# A two-helix minibinder against a YkgJ family protein

The starting design is a 66-residue minibinder made of two helices joined by a short loop. It lays its first helix across a YkgJ family cysteine cluster protein from Desulfobulbaceae, while its second helix adds scattered contacts. All structures and binding effects here come from computation, not measurement.

Target sequence: MTTKAAKNLDAYYSGSIDDKLRVARQLFQQQGARLLSQQDILDALKGLQQGEAKLNRQMQAMNMGSRCSSCAAGTDGGCCSSFMAGNTDAILLLINLLLGITIDQRNNGDECCYLGPQGCIFIIKPIFCLNYNCGHIKEAATQDEMRDLEMLAGALLGKQTKLEAVILERLEEK

Starting design: MSKEERELMLAGFYYHQLQKRINALLIFAKADGVSEEETFEDIKEVVEKVLKEYEEALEHMEKMER

Folding the sequences together gives this model.
Amino acid sequence: MTTKAAKNLDAYYSGSIDDKLRVARQLFQQQGARLLSQQDILDALKGLQQGEAKLNRQMQAMNMGSRCSSCAAGTDGGCCSSFMAGNTDAILLLINLLLGITIDQRNNGDECCYLGPQGCIFIIKPIFCLNYNCGHIKEAATQDEMRDLEMLAGALLGKQTKLEAVILERLEEK
Amino acid sequence: MSKEERELMLAGFYYHQLQKRINALLIFAKADGVSEEETFEDIKEVVEKVLKEYEEALEHMEKMER
Repeated sequence: MTTKAAKNLDAYYSGSIDDKLRVARQLFQQQGARLLSQQDILDALKGLQQGEAKLNRQMQAMNMGSRCSSCAAGTDGGCCSSFMAGNTDAILLLINLLLGITIDQRNNGDECCYLGPQGCIFIIKPIFCLNYNCGHIKEAATQDEMRDLEMLAGALLGKQTKLEAVILERLEEK
Repeated sequence: MSKEERELMLAGFYYHQLQKRINALLIFAKADGVSEEETFEDIKEVVEKVLKEYEEALEHMEKMER
């Protein structure tokens, strides 16, 4: 027997790729304006963007170019798979919608449906995608560079987790 | 990246996924008035589901090595 709480959990975290996007779009349509009217959410979204920018600058410094800003997924293939797209939950999709992007899935075969012509479409990426892509960089980086990168990724994950909790609570309010 | 490092990275990711899903479940259970006993049973199901997803991810990542 499935409680209402368990059904909500499944809708956000366990559904198909298509179902999770549909749920995120419905949440954005129904509650996006209200969420964006709340200053703490606006501040948290700005903090996520600043954290992502810091992470991207570190990645660029470690790679001597701009190639890693797009995850380099088109050349490596493995971390931007259609399987890994399933790790994108509806709340992460909602956060990206709140940041103002349009999310359209592409028929990319075995590659991630969220991979566009210029790389990943997300402003705030699933943390696994960031860590897995950085695996190729780890082979070329110093220990200090990797420590700094991991600290920035951890800080971003912390901000993302806090915002996700706030959004979940606000979605349950009337 | 070695096989052991990849497995540790995946374990960390799914541990994080477990934490996120349990926190979300607790928020929903509180909002919906779900009993503590029912919530505990739901937590067991979440753990089982996340462990299964971790196992599937391990299998997928071994294929990507090729």

Binder F13 rests near target F128, binder K20 pairs with target D89 and E164, and binder F28 lies between the target's N-terminal and C-terminal helices. Each mutant carries replacements in the binder and is compared with the working design, the best so far.

## Along the first helix

Would M9A+F13M+R21Y+E56K compromise the binder's hold on the target? Unlikely; the predicted hold stays about the same, so the starting design remains. Binder A9 keeps only target Y132, but M13 picks up target N131 and Y132 while leaving N87 and I127, perhaps compensating. Tyrosine at 21 covers target L9 and Y13 as arginine does.

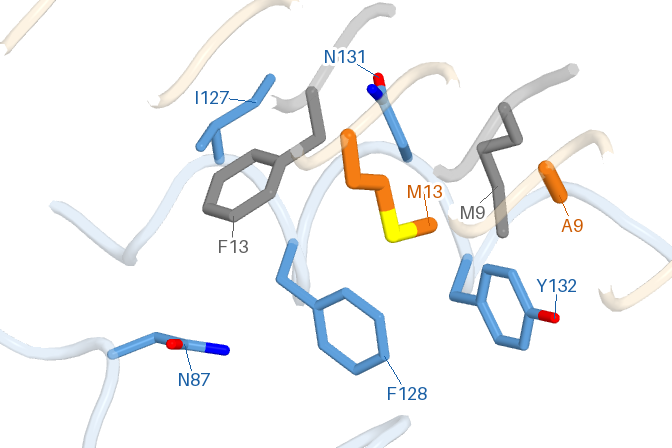
F13M and M9A near target F128, N131 and Y132, with old side chains gray, new ones orange and target residues blue. These views use one predicted model apiece and draw its polar contacts as dashes; only those that persist from model to model count as bonds in the text.

Does F28M+A29G+D32E+M64L bind more tightly or more loosely? More tightly, by prediction, and it becomes the working design. Flexible methionine reaches the same target residues as the phenylalanine ring, including L9, Y12 and L168. The longer E32 lies against target A5 and E172 but lacks the salt bridge to K4. Binder G29 and L64 only graze the target, and no replacement can be credited separately.

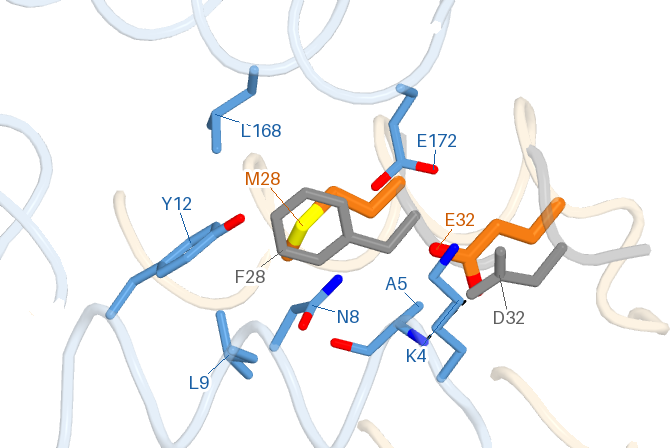
F28M and D32E beside target K4, A5, L9, Y12, L168 and E172.

Is M28L+E32N+K49Q+L51K favourable or unfavourable for binding? It looks neutral in the prediction and is not kept. Binder N32 turns a like-charge encounter with target E172 into a hydrogen bond, while L28 loses target L168. Binder Q49 trades the salt bridge with target D10 for a hydrogen bond to S14. These gains and losses may cancel.

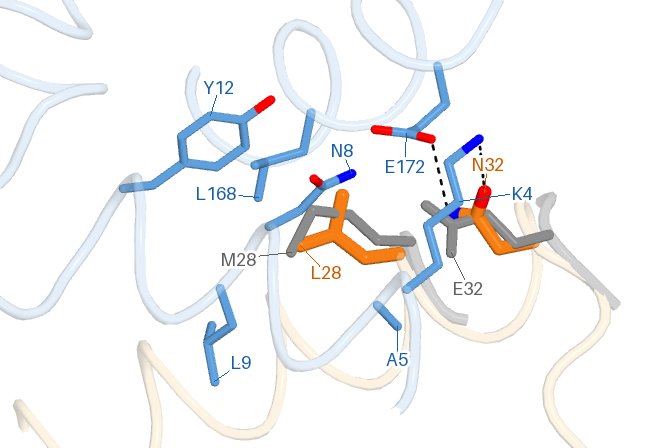
M28L and E32N with target K4, A5, Y12, L168 and E172.

## Position 49 and the loop

Can I order K49Q without worrying about losing binding? Yes, predicted binding holds steady, though without a gain the lysine stays. Glutamine gives up the salt bridge to target D10 and just brushes S14. That charge pair seems to contribute little, as is common where water competes for both partners.

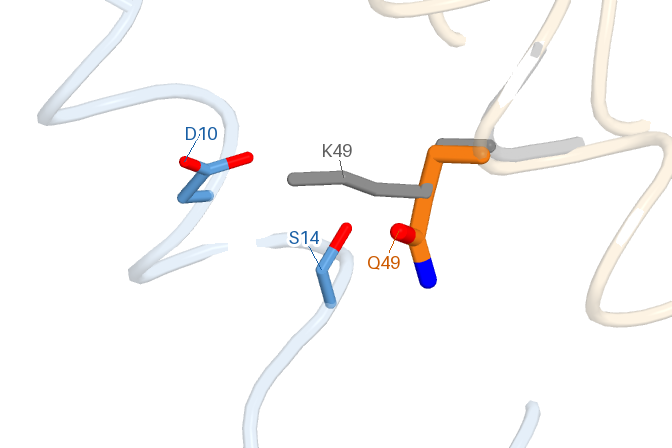
K49Q beside target D10 and S14.

Could M9L+V34D+V47A+M61F boost binding? Yes, a boost is predicted, and all four are carried forward. Methionine at 61 has no steady contact in the design it builds on, whereas phenylalanine lies against target F83 and M84. Binder L9 exchanges target N131 for the more hydrophobic F128, and D34 keeps target T3. Added nonpolar packing is a plausible cause, though no replacement is isolated.

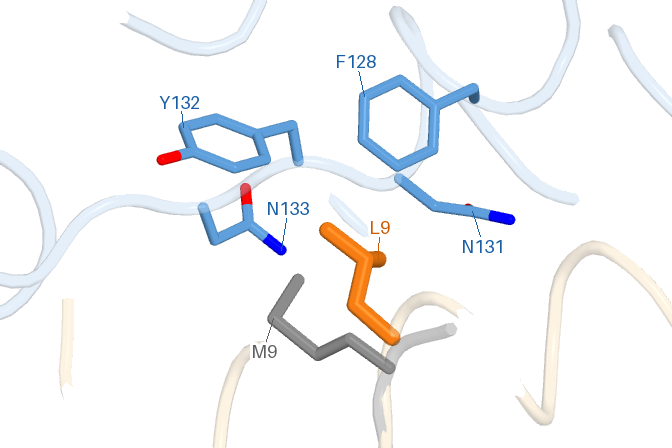
M9L among target F128, N131, Y132 and N133.

Would I27T+M28F+D34S+K49E weaken the hold? Yes, the predicted hold is far weaker, and the mutant is dropped. Binder E49 puts a negative charge beside target D10, which may cost more than merely removing a salt bridge. Binder T27 loses target A165 and S34 leaves target T3, although F28 regains target L168.

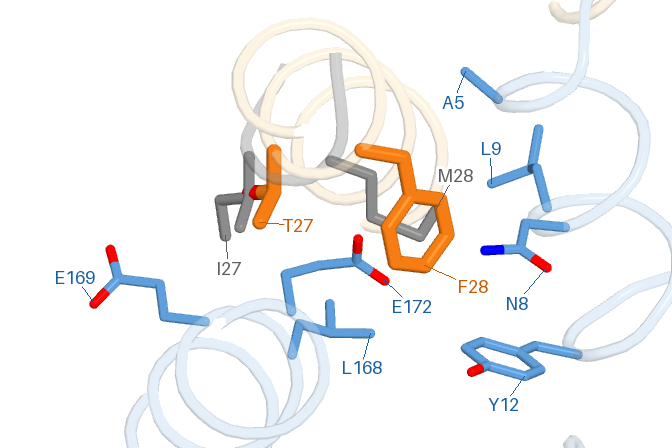
M28F and I27T near target L9, Y12, L168, E169 and E172.

## The target's N-terminal stretch and F83

Does M1L+R21I+E38I+V46L bind more tightly or more loosely? Far more loosely, by prediction, so it is set aside. No reliable bound arrangement emerges, leaving the new contacts unknown. Isoleucine cannot make the hydrogen bond from binder R21 to target S14, and leucine adds bulk where binder V46 meets target L9; either could contribute.

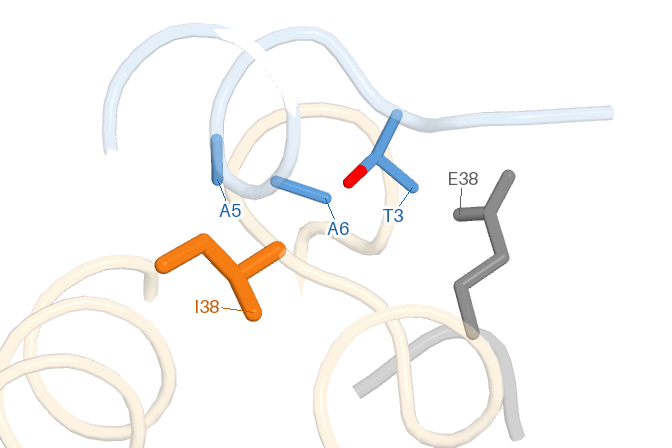
E38I, laid onto the earlier design's pose, near target T3, A5 and A6.

Is H60Y favourable or unfavourable? Neither; predicted binding is about level, and histidine stays. Tyrosine keeps the contact with target F83 and extends to S81, apparently to little benefit.

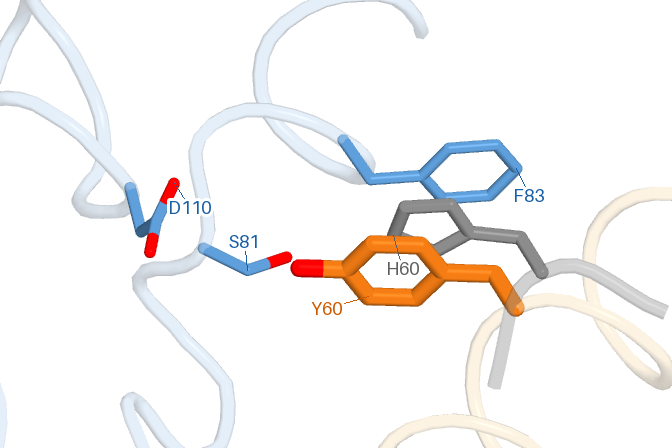
H60Y with target S81, F83 and D110.

Can I order R21F without risking binding? No, binding is expected to drop, so arginine stays. Arginine lays its long stem on target L9 and Y13 and hydrogen-bonds to S14, whereas phenylalanine finds no steady contact. The binder shifts, and its Y14 loses the hydrogen bond to target N87. Since tyrosine was tolerated in an earlier combination, the missing polar tip may matter more than the ring.

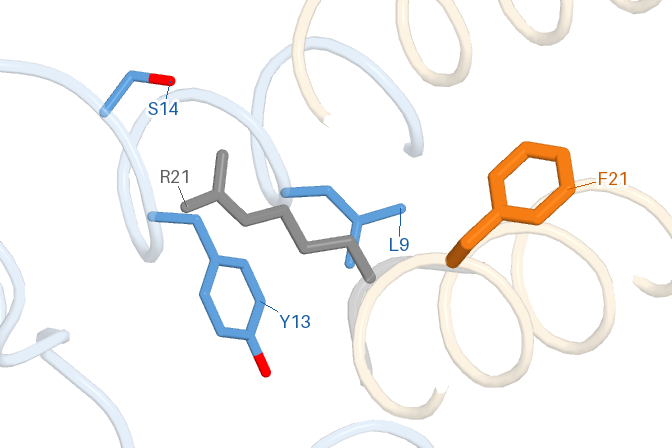
R21F beside target L9, Y13 and S14.

Could D42F strengthen binding? Probably not; the prediction stays level, and it is not adopted. The ring spreads over target T2, T3 and A6 but forfeits aspartate's hydrogen bond to T3, seemingly an even trade.

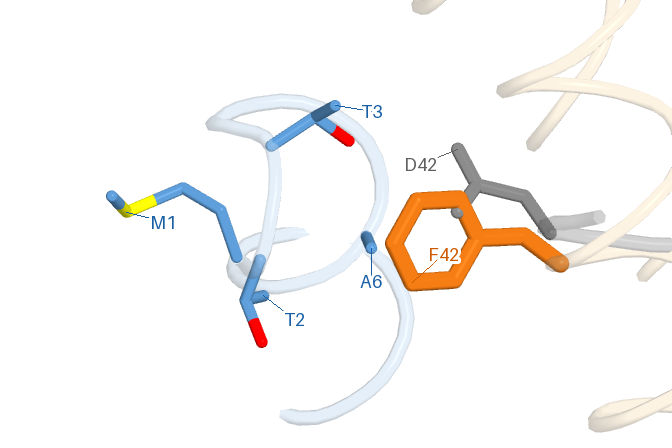
D42F near target M1, T2, T3 and A6.

Would L10M+R21L+L25P+E56G compromise the hold? Yes, severely in the prediction, and it is discarded. The complex cannot be placed with confidence. Proline at 25, where leucine touches target A5, probably disrupts the first helix, and glycine may loosen the second. Position 21 also loses its polar tip again.

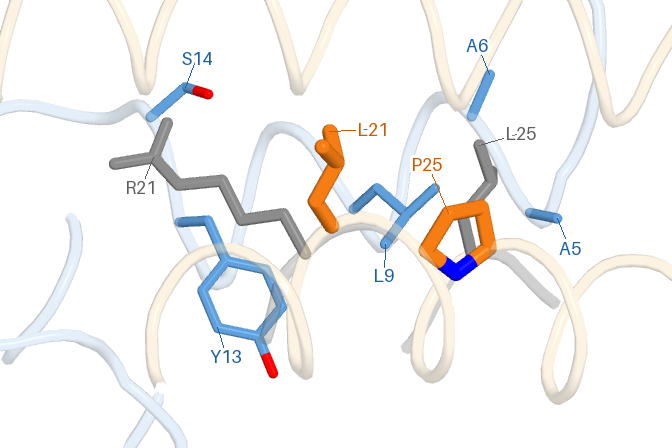
L25P and R21L with target A5, A6, L9, Y13 and S14.

Does V46A bind more tightly or more loosely? More tightly, by prediction, and it joins the working design. Valine presses on target L9, which alanine hardly reaches. Binder L25 now contacts that leucine, and binder R21 gains a hydrogen bond to the backbone of target Y13. The smaller side chain may let the first helix settle better.

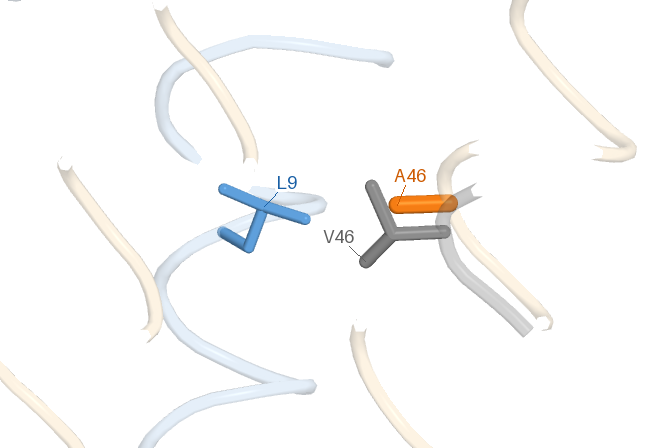
V46A beside target L9.

## Across both helices

Is F13Y+K20H+A24W+D42L favourable or unfavourable? Strongly unfavourable in the prediction, so none is kept. There is no dependable pose from which to read contacts. Histidine is unlikely to preserve the salt bridges from binder K20 to target D89 and E164, and tryptophan may not fit where binder A24 meets target Y13. Leucine also cannot replace the side-chain hydrogen bond from binder D42 to target T3.

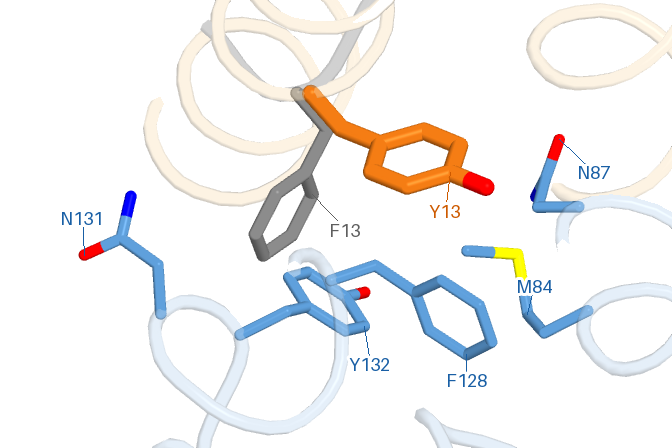
F13Y, laid onto the earlier design's pose, near target M84, N87, F128 and Y132.

Can I order E32D+E56I+A57S+F61Y without losing binding? No, predicted binding falls, and the working design stands. The shorter D32 lacks the salt bridge that E32 now makes with target K4, yet remains near target E172. Binder S57 scarcely meets target F83, and Y61 loses target M84. Hydroxyl groups may suit that nonpolar patch poorly.

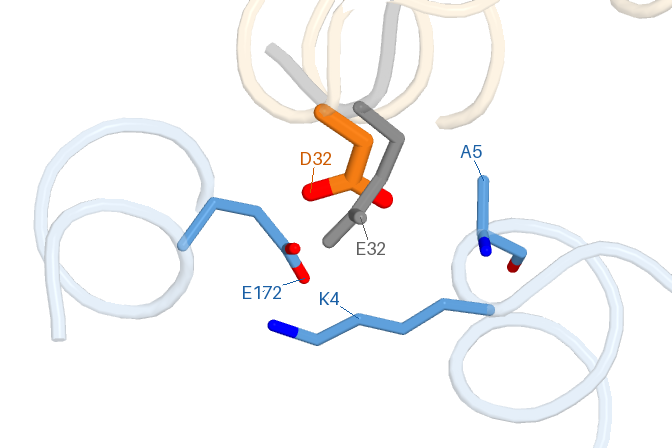
E32D with target K4, A5 and E172.

Could F13M+M28I+A46V+K49I boost binding? No, a reduction is predicted, and it is passed over. Binder I28 loses target L9, I49 gives up target D10, and M13 adds target M84 and Y132. Valine's return at 46 undoes a known predicted gain, and binder R21 loses its hydrogen bond to the backbone of target Y13, so that reversal is a likely contributor.

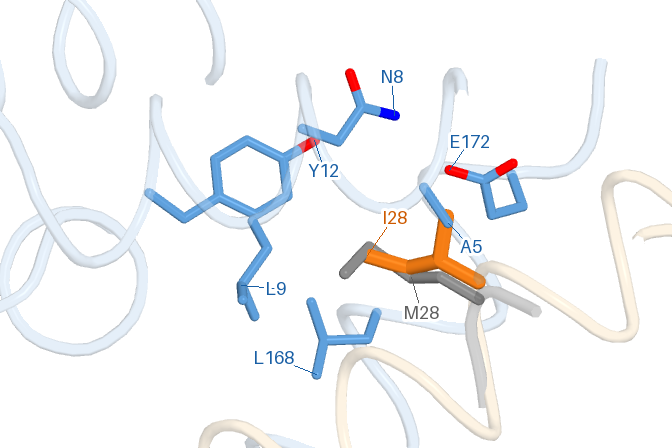
M28I among target A5, N8, L9, Y12, L168 and E172.

Would H60Y compromise the hold now that position 46 is alanine? Unlikely; the modelled hold is about unchanged, and histidine is retained. Both rings rest on target F83, which appears to accept either.

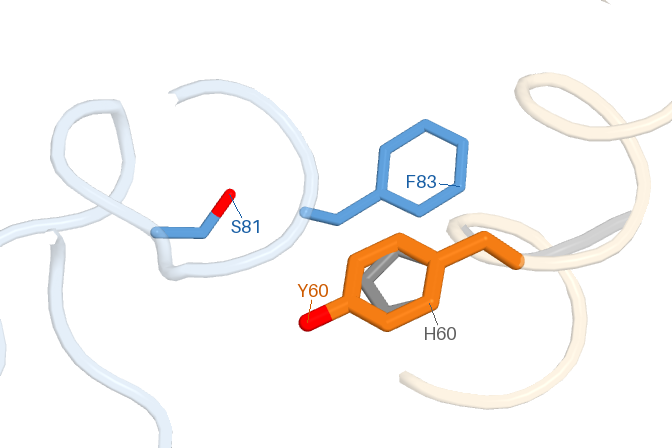
H60Y next to target S81 and F83.

Does F13M+M28F+E38N+A57G bind more tightly or more loosely? Much more loosely, by prediction, and it goes no further. Binder N38 and G57 nearly lose target T3 and F83, respectively, and glycine may destabilise the helix. Binder M13 and F28 actually reach additional target residues, so the contacts do not fully explain so large a drop.

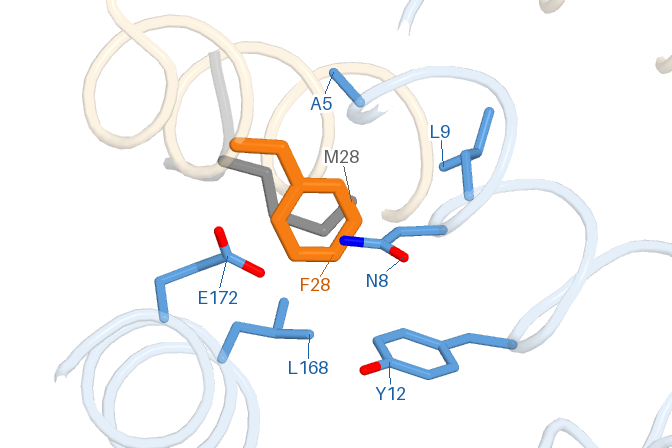
M28F with target A5, N8, L9, Y12, L168 and E172.

Is K49Q favourable or unfavourable in the current working design? Neither; it is predicted to be neutral and is left out. Glutamine makes no lasting contact, again suggesting that the salt bridge to target D10 is dispensable.

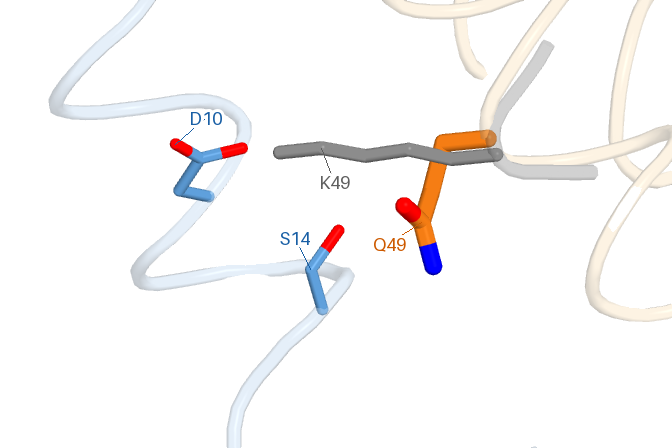
K49Q near target D10 and S14.

Can I order Y14N+M28W+E56F+A57L without worrying about binding? No, binding is expected to fall, and the mutant is not kept. Binder N14 loses tyrosine's hydrogen bond to target N87, while F56 and L57 both lie on target F83. Binder W28 adds target Y13 and L168 and hydrogen-bonds to E172. However, binder R21, I27 and E32 each lose a contact, so its bulk may displace its neighbours.

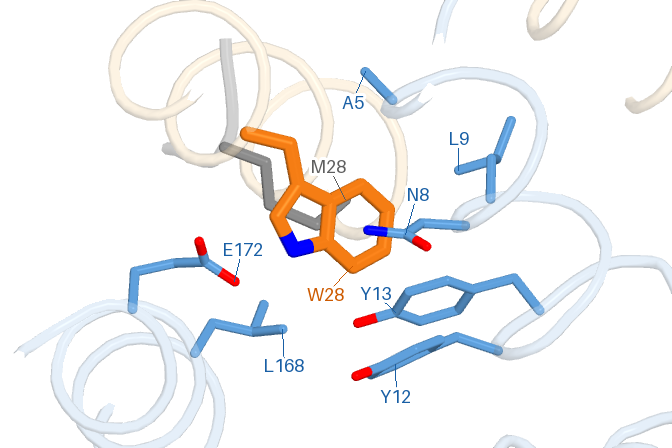
W28, from M28W, among target L9, Y12, Y13, L168 and E172.

## What the target wants

The best design overall carries M9L+F28M+A29G+D32E+V34D+V46A+V47A+M61F+M64L. It is predicted to bind far better than the start, with a confidently modelled interface.

Final design: MSKEERELLLAGFYYHQLQKRINALLIMGKAEGDSEEETFEDIKEAAEKVLKEYEEALEHFEKLER

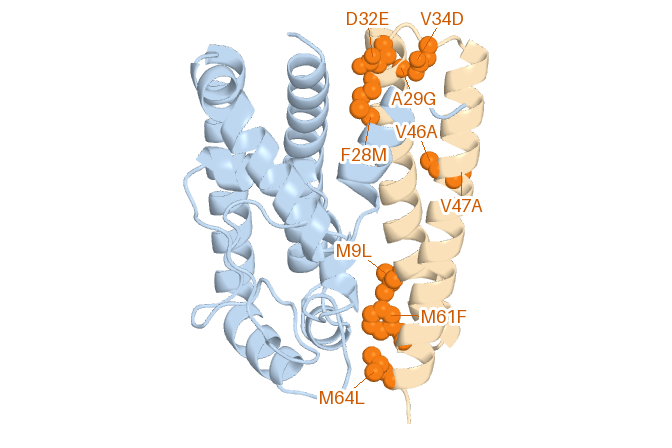
The final complex, with the target pale blue, the binder pale orange and side chains that differ from the start as orange spheres.

The predictions favor a first helix with hydrophobic side chains at binder 9 and 13, facing target Y132 and F128, and at 25 and 27, facing the target's terminal helices. Binder 28 appears to suit methionine or leucine; mutants introducing phenylalanine, tryptophan or isoleucine there fare worse, though always alongside other replacements. Among polar contacts, the best design keeps binder Y14 on target N87, K20 on target D89 and E164, and E32 on target K4.

Single replacements give the clearest evidence: arginine is favored over phenylalanine at binder 21, and alanine over valine at 46, both beside target L9. Binder 42, 49 and 60 tolerate the single changes tried. Combinations also point toward nonpolar A57 and F61 against target F83 and M84, and away from proline within the first helix, bulk at binder 24 and a negative charge facing target D10.